# Antibody substitutions against a Mucilaginibacter ABM domain-containing protein

The target is an ABM domain-containing protein from Mucilaginibacter: MTLYEFEALNLNEKADAVWRGAFLADREEDGRRIQLYSLPGCYVEVFYDTEANKIVEFRAFSNTQRLAPYLAQINFI

The starting antibody Fv, numbered sequentially along each chain: VH: QVQLQESGPGLVKPSQTLSLTCSFSGFSLSTGDQAVGWIRQPSGKGLEWLAHISYMDRTRYNPSLKSRLTISKDTSKNQVSLKITSVTAADTAVYFCAHNRVVFPFFDYWGQGTLVTVSS VL: DIQMTQSTSSLSASVGDRVTITCRASQSIDGYLNWYQQKPGKAVKLLILYTSNLFSGVPSRFSGSGSGTDYTLTISSLQQEDFATYFCQQSSGSSWTFGQGTKLEIK

Co-folded model of the target and the binder:
Amino acid sequence: MTLYEFEALNLNEKADAVWRGAFLADREEDGRRIQLYSLPGCYVEVFYDTEANKIVEFRAFSNTQRLAPYLAQINFI
Amino acid sequence: QVQLQESGPGLVKPSQTLSLTCSFSGFSLSTGDQAVGWIRQPSGKGLEWLAHISYMDRTRYNPSLKSRLTISKDTSKNQVSLKITSVTAADTAVYFCAHNRVVFPFFDYWGQGTLVTVSS
Amino acid sequence: DIQMTQSTSSLSASVGDRVTITCRASQSIDGYLNWYQQKPGKAVKLLILYTSNLFSGVPSRFSGSGSGTDYTLTISSLQQEDFATYFCQQSSGSSWTFGQGTKLEIK
Repeated sequence: MTLYEFEALNLNEKADAVWRGAFLADREEDGRRIQLYSLPGCYVEVFYDTEANKIVEFRAFSNTQRLAPYLAQINFI
Repeated sequence: QVQLQESGPGLVKPSQTLSLTCSFSGFSLSTGDQAVGWIRQPSGKGLEWLAHISYMDRTRYNPSLKSRLTISKDTSKNQVSLKITSVTAADTAVYFCAHNRVVFPFFDYWGQGTLVTVSS
Repeated sequence: DIQMTQSTSSLSASVGDRVTITCRASQSIDGYLNWYQQKPGKAVKLLILYTSNLFSGVPSRFSGSGSGTDYTLTISSLQQEDFATYFCQQSSGSSWTFGQGTKLEIK
């Protein structure tokens, strides 16, 4: 799935695509859990509000330089 | 593959503590986005979510039962435990453990369930 | 808590029938609605997530739809293996709740 194809999906279709993907790493920002997933052809950040138990936003990207915030966690393996 | 299996005492007397164990394979609660929940079903009735524990030790409890529930994990043994205090006949049910992924609040893989009867 | 109501507790049908099972939430759940199948002696199976997305390995005769408070599960041509109890579950709130189930029986 290309970045363009992902961006065209509705919220439920985005959620379906991401749960089929591979979890890579996470981080926390102001009470939100941000989980990074790998899909065929792009990466997706899932912004999750732990208090409300809801996905707030999906942010997709294909530029691997945008993985920088996660590299320390990924390299633990 | 993801697999879960419940174990419990079968029979518990009223006012005692019910202890349940979920043993699982195919995932780990020490890393990633993984979680385990407990759901129960009284005979001939619907499903009731009880509790949920994630890899980050975040616990969630059904508010109507929260004062009686304790969920815990042993990541080295791939086990999750549930305790229910002060049981009554209303706690007689089949108890399931089930896998979910933290941001995806649905239960994709379930155990077969274990029957617990609360009886004098 | 968000209450989930399946108004039909039991439904009789024949192989080949089109079957629709309904589920209503006490408040809007914005499509955060999942469907499960339960057969005696077997593990509960996830069928549909987020209103309409089939879980892996679920036959295409299953479909889901709905919005707001009203949701449906449809089986387009009922098969022998589809006789089971079906539960809806909301995942919109901080506490997950299930409908009471709809048992699908042979007429």

All structures and binding effects described here come from computation rather than measurement.

## Heavy-chain D33R/R58Y

What happens with heavy-chain D33R/R58Y, in CDR-H1 and CDR-H2?

The candidate underperforms in silico, so the start remains the running best. Originally, heavy-chain D33 rests against target F23 and hydrogen-bonds to target Y37, while heavy-chain R58 touches and hydrogen-bonds to target T50. The model cannot place the altered antibody reliably. A long, positive arginine may fit poorly where a short aspartate sat, but the two substitutions cannot be judged separately.

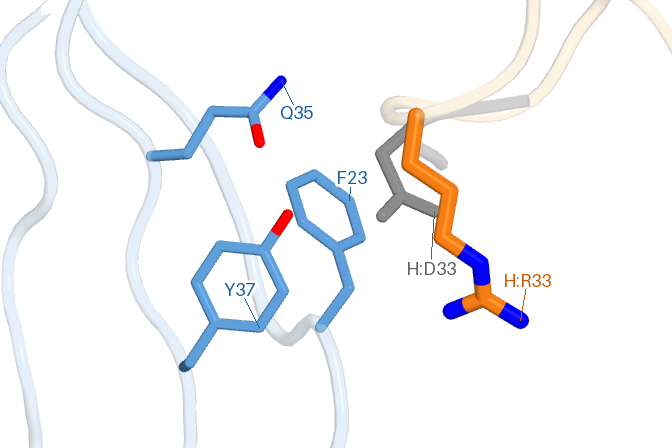
Heavy-chain D33R, with the old side chain in gray, the new one in orange and target F23, Q35 and Y37 in blue. Dashes in these pictures mark polar contacts in a single prediction; the text counts only contacts that most of the models share.

## Heavy-chain V103I

How does heavy-chain V103I fare in CDR-H3?

It performs about as well in silico as the running best and is not kept. Valine lies against target Q35 and Y48, and the larger isoleucine also reaches target Y37 and V46. Meanwhile, heavy-chain F104 loses contact with target A15. Touching more of this surface brings no net predicted gain.

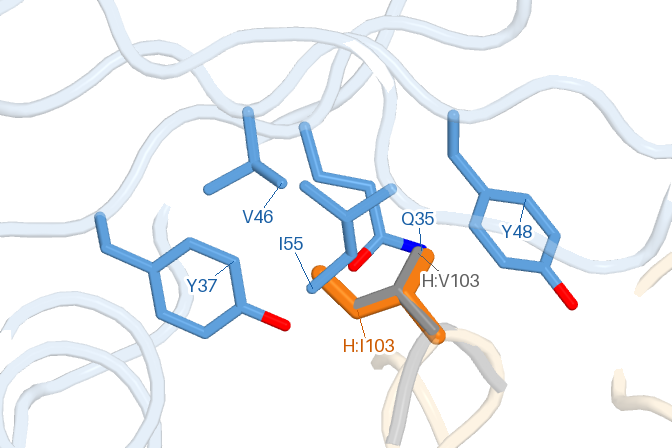
Heavy-chain V103I with target Q35, Y37, V46, Y48 and I55.

## Heavy-chain R60H/light-chain G93F

What comes of pairing heavy-chain R60H in CDR-H2 with light-chain G93F in CDR-L3?

By the model, binding is about as likely as before, and neither substitution is retained. Histidine meets target N53 as arginine did. The phenylalanine only grazes target A52 and N53, where glycine already brushed N53, so its ring seems to find little to cover. Heavy-chain F104 loses its contact with target A15.

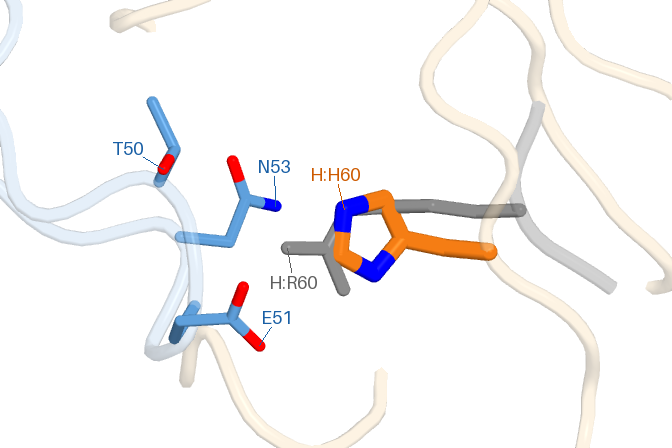
Heavy-chain R60H with target T50, E51 and N53.

## Heavy-chain R58L

What does heavy-chain R58L do in CDR-H2?

This candidate outperforms the start in silico and becomes the running best. Leucine stays against target T50 but gives up arginine's hydrogen bond to it. That bond appears dispensable: a compact nonpolar side chain may suit the threonine's methyl group without the cost of restraining a flexible, charged arginine.

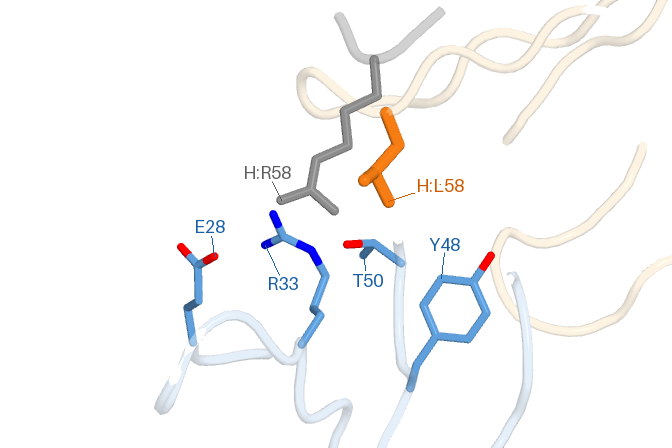
Heavy-chain R58L with target E28, R33, Y48 and T50.

## Heavy-chain R60Y

How does the model respond to heavy-chain R60Y in the same loop?

The candidate is about equally likely to bind, by the model, and the running best stands. Arginine hydrogen-bonds to the backbone of target T50 and E51. Tyrosine keeps the T50 bond, exchanges the E51 bond for one to target Y48, and still leans on target N53.

Elsewhere, the light-chain D30 backbone gains a hydrogen bond to target N12, and light-chain Y50 meets target D16. Heavy-chain F104 parts from target A15, however, and light-chain W96 from target N53. The gains and losses may cancel.

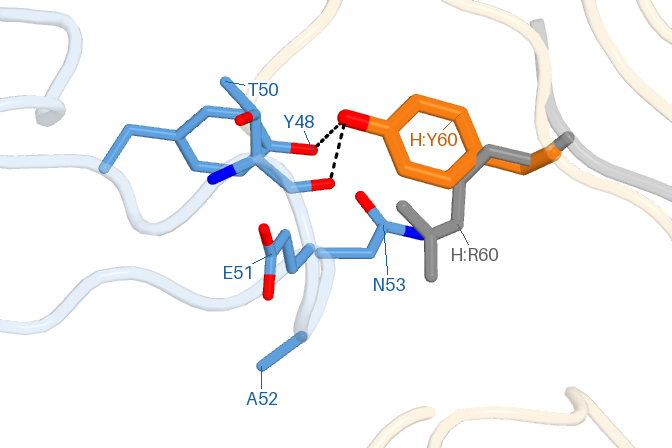
Heavy-chain R60Y with target Y48, T50, E51, A52 and N53.

## Light-chain L49Y

What is the effect of the framework substitution light-chain L49Y?

In silico it roughly matches the running best and is left out. Leucine only skims target D16, whereas tyrosine hydrogen-bonds to it and lies against target W19. The light-chain G93 backbone also gains a bond to target N53.

Possibly offsetting this, heavy-chain F104 loses target A15, light-chain Y50 no longer rests on target N12, and the light-chain L54 backbone loses its hydrogen bond to target R20.

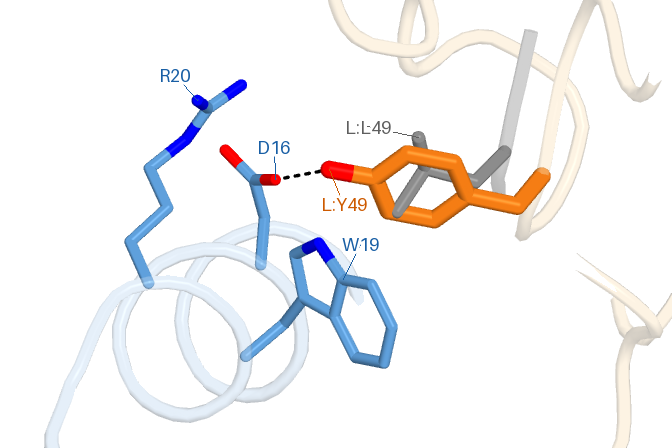
Light-chain L49Y with target D16, W19 and R20.

## Light-chain G93I

Where does light-chain G93I, in CDR-L3, leave the design?

The model finds it about as likely to bind, so glycine stays. Glycine lightly brushes target A52 and N53, and isoleucine brushes only A52. Heavy-chain Y55 settles against target D26 without evident benefit. As with phenylalanine earlier, light-chain position 93 seems too peripheral for extra bulk to matter.

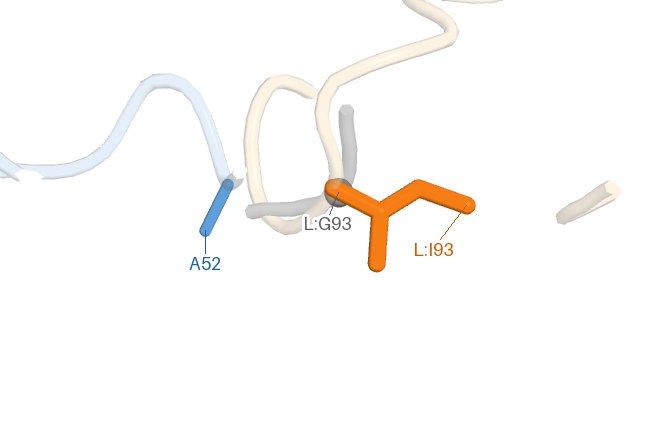
Light-chain G93I with target A52.

## Light-chain N53Y

What follows from light-chain N53Y in CDR-L2?

The candidate is far less likely to bind, by the model, and is dropped. The asparagine sits against target D16, on a helix, but with tyrosine no dependable arrangement of the complex emerges. The ring may be too large for that space, though there are no new contacts to confirm this.

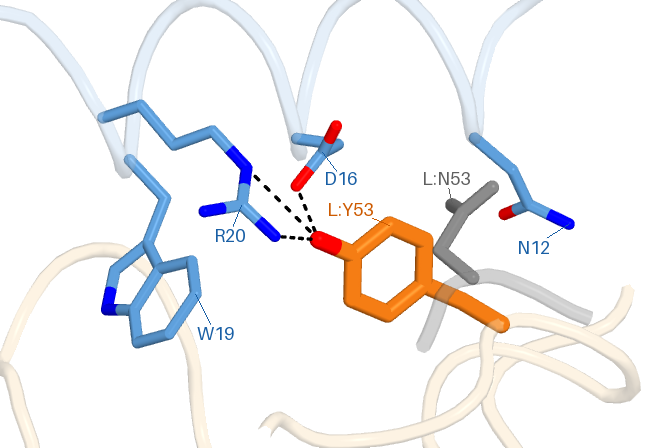
Light-chain N53Y with target N12, D16, W19 and R20.

## Heavy-chain D33N

How does heavy-chain D33N, in CDR-H1, compare with the running best?

The two are about level in silico, and aspartate is retained. Asparagine preserves both the contact with target F23 and the hydrogen bond to target Y37. Because it is similar in shape but neutral, the result suggests that size and hydrogen bonding matter more here than negative charge.

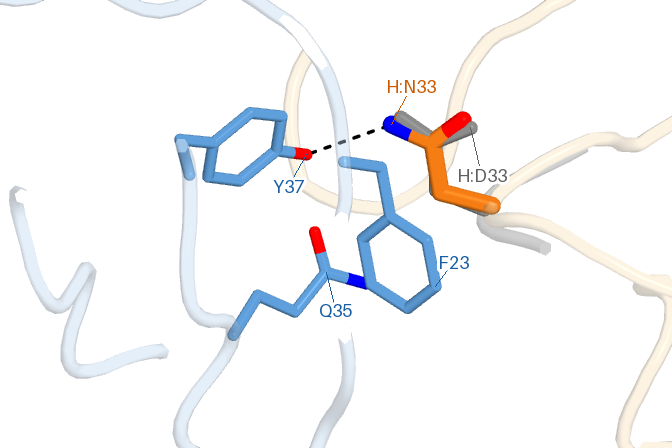
Heavy-chain D33N with target F23, Q35 and Y37.

## Heavy-chain L58D/F104L

What does the model make of heavy-chain L58D/F104L, in CDR-H2 and CDR-H3?

The pair underperforms in silico by a wide margin and is discarded. In the running best, heavy-chain L58 touches target T50, and heavy-chain F104 nestles among target A15, V18, W19 and Y37. The candidate's placement is too uncertain to assign contacts. Leucine may underfill that hydrophobic patch, and aspartate may be costly to bury beside T50; either or both could be responsible.

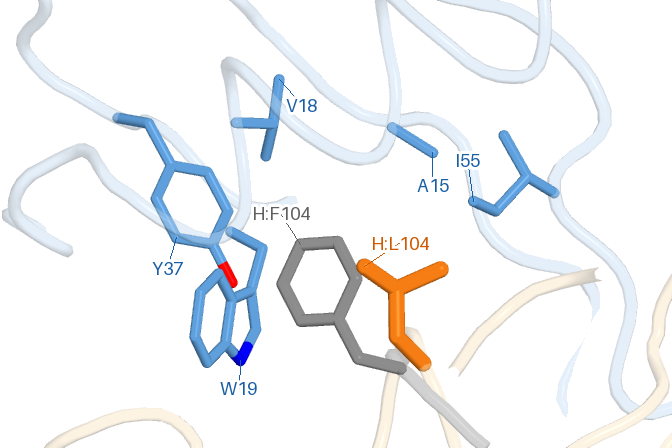
Heavy-chain F104L with target A15, V18, W19, Y37 and I55.

## Light-chain Y50A

What happens when CDR-L2 carries light-chain Y50A?

Binding becomes less likely, by the model, so tyrosine stays. Its ring lies across target N12 and A15, while alanine makes no consistent contact with the target. A methyl group is probably too short to cover this stretch of helix.

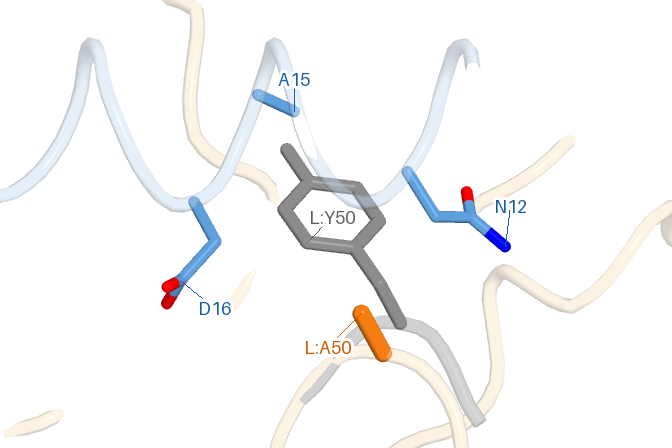
Light-chain Y50A with target N12, A15 and D16.

## Heavy-chain D33T

How does heavy-chain D33T fare in CDR-H1?

It underperforms the running best in silico and is set aside. Threonine still meets target F23 and adds target Q35, but the hydrogen bond to target Y37 disappears, as does the contact of heavy-chain F104 with target A15. Since asparagine keeps that bond and holds level, its loss is a plausible cause.

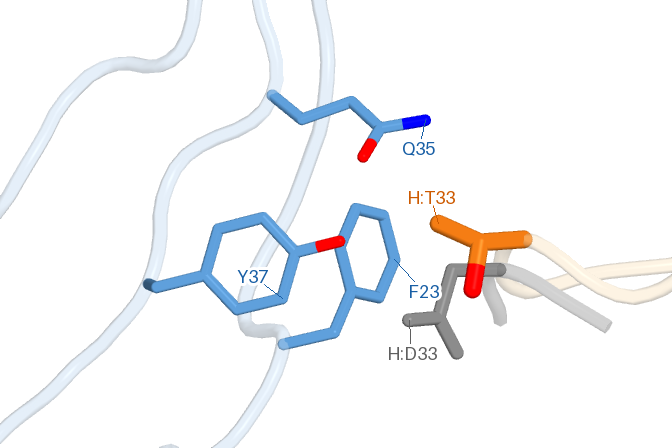
Heavy-chain D33T with target F23, Q35 and Y37.

## Heavy-chain V103P

What is the effect of heavy-chain V103P in CDR-H3?

By the model, this candidate is more likely to bind, and V103P joins R58L in the running best. Proline keeps valine's contacts with target Y48 and I55 but not with target Q35, which now hydrogen-bonds to the backbone of heavy-chain V102. Light-chain W96 loses contact with target N53.

Proline restricts the backbone and may hold the loop in a shape suited to this strand surface, something the added bulk of isoleucine would not do.

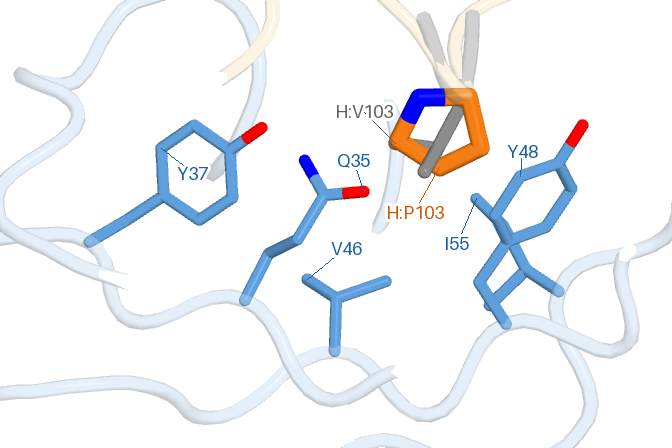
Heavy-chain V103P with target Q35, Y37, V46, Y48 and I55.

## Heavy-chain M56N

What does heavy-chain M56N do in CDR-H2?

Performance in silico hardly changes, and methionine remains. It lies along target R33, which the shorter asparagine scarcely reaches. That contact therefore seems to contribute little.

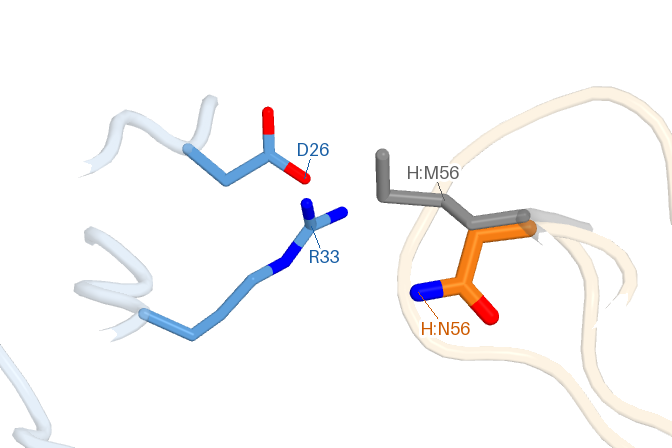
Heavy-chain M56N with target D26 and R33.

## Heavy-chain R60Y/light-chain F55Q

What comes of combining heavy-chain R60Y in CDR-H2 with light-chain F55Q in CDR-L2?

Together they outperform the running best in silico, and both are carried forward. Tyrosine reproduces what arginine does in this background, hydrogen-bonding to target Y48 and the T50 backbone while touching target N53. Glutamine replaces phenylalanine's nonpolar contact with target W19 with a hydrogen bond. Light-chain L49 also comes to rest against W19, while heavy-chain F104 loses target A15.

The new bond is an appealing explanation, since tryptophan offers a polar NH as well as a flat face. However, R60Y was tried alone only before V103P, so neither substitution can take sole credit.

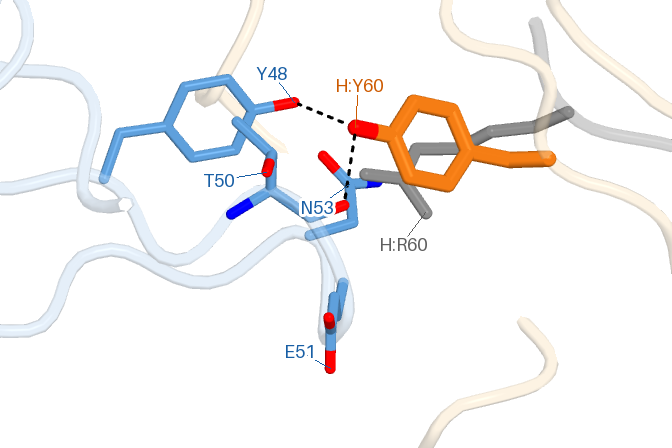
Heavy-chain R60Y with target Y48, T50, E51 and N53.

## Heavy-chain M56D

How does the model respond to heavy-chain M56D in CDR-H2?

The candidate is about even with the running best in silico and is not adopted. Methionine's contacts with target R33 and Y48 give way to a salt bridge with R33. Pairing charges means partly stripping them of water, which, along with the lost packing, may cancel the attraction.

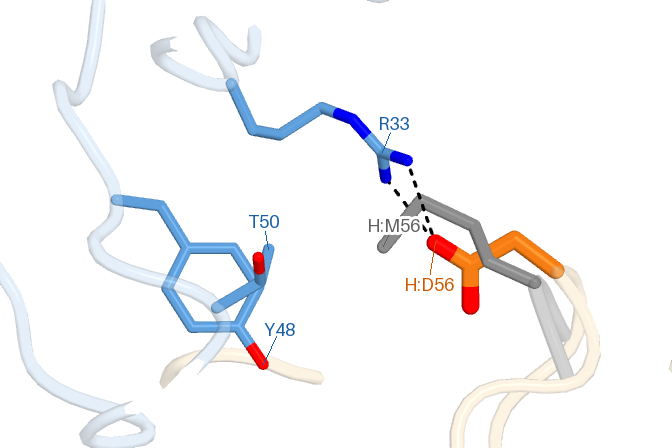
Heavy-chain M56D with target R33, Y48 and T50.

## Light-chain Q55L

Where does light-chain Q55L, in CDR-L2, leave the design?

It is less likely to bind, by the model, so glutamine stays. Leucine touches target W19 but cannot form glutamine's hydrogen bond to it. This single substitution supports the inference that a polar partner serves W19 better here than nonpolar contact alone.

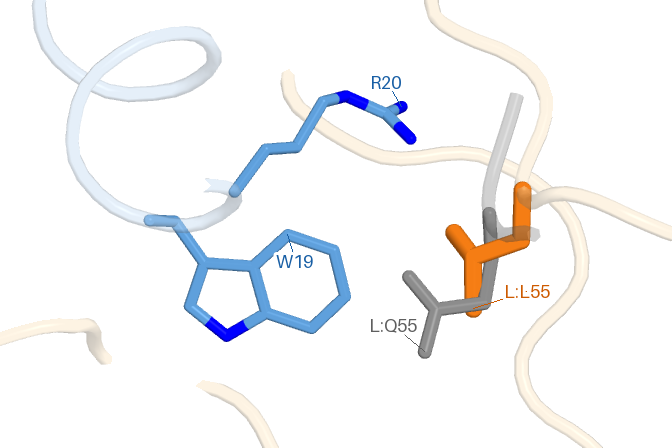
Light-chain Q55L with target W19 and R20.

## Heavy-chain R58L/R60Y/V103P with light-chain F55Q

The overall best carries these four substitutions and far outperforms the start in silico, with a confidently predicted interface.

Its sequence: VH: QVQLQESGPGLVKPSQTLSLTCSFSGFSLSTGDQAVGWIRQPSGKGLEWLAHISYMDLTYYNPSLKSRLTISKDTSKNQVSLKITSVTAADTAVYFCAHNRVPFPFFDYWGQGTLVTVSS VL: DIQMTQSTSSLSASVGDRVTITCRASQSIDGYLNWYQQKPGKAVKLLILYTSNLQSGVPSRFSGSGSGTDYTLTISSLQQEDFATYFCQQSSGSSWTFGQGTKLEIK

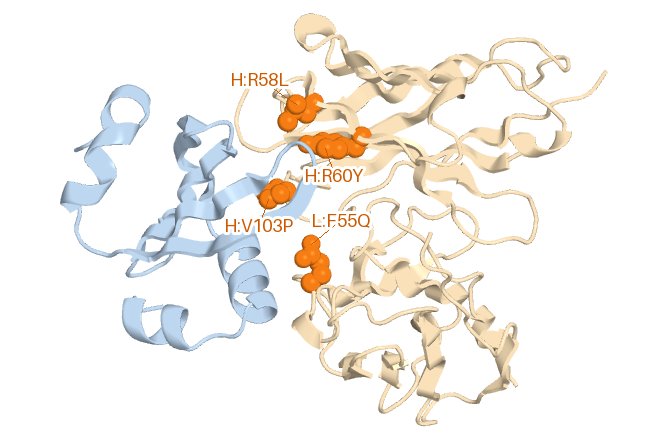
The whole final complex, with the target in pale blue, the antibody in pale orange and side chains that differ from the start as orange spheres.

What does this target want from a binder?

On the helical side, the predictions favor surrounding target W19 with hydrophobic groups and hydrogen-bond partners. Heavy-chain F104 lies among target V18, W19, Y37 and I55, while heavy-chain R101 and F106 and light-chain L49 also meet W19, and light-chain Q55 hydrogen-bonds to it. Nearby, they favor tyrosine at light-chain position 50, over target N12 and A15, and a compact asparagine at light-chain position 53, beside target D16.

Across the strands and adjoining loop, they favor aspartate or asparagine at heavy-chain position 33 to bond with target Y37, proline at heavy-chain position 103 against target Y48 and I55, and leucine at heavy-chain position 58 against target T50. Tyrosine or arginine at heavy-chain position 60 can bond to target Y48 and the T50 backbone. Heavy-chain position 56 and light-chain position 93 tolerate the alternatives tried.

The predictions disfavor threonine at heavy-chain position 33 and, in the light chain, alanine at 50, tyrosine at 53 and leucine at 55. Heavy-chain D33R/R58Y and L58D/F104L are disfavored as pairs. An added contact or salt bridge does not by itself ensure better predicted binding.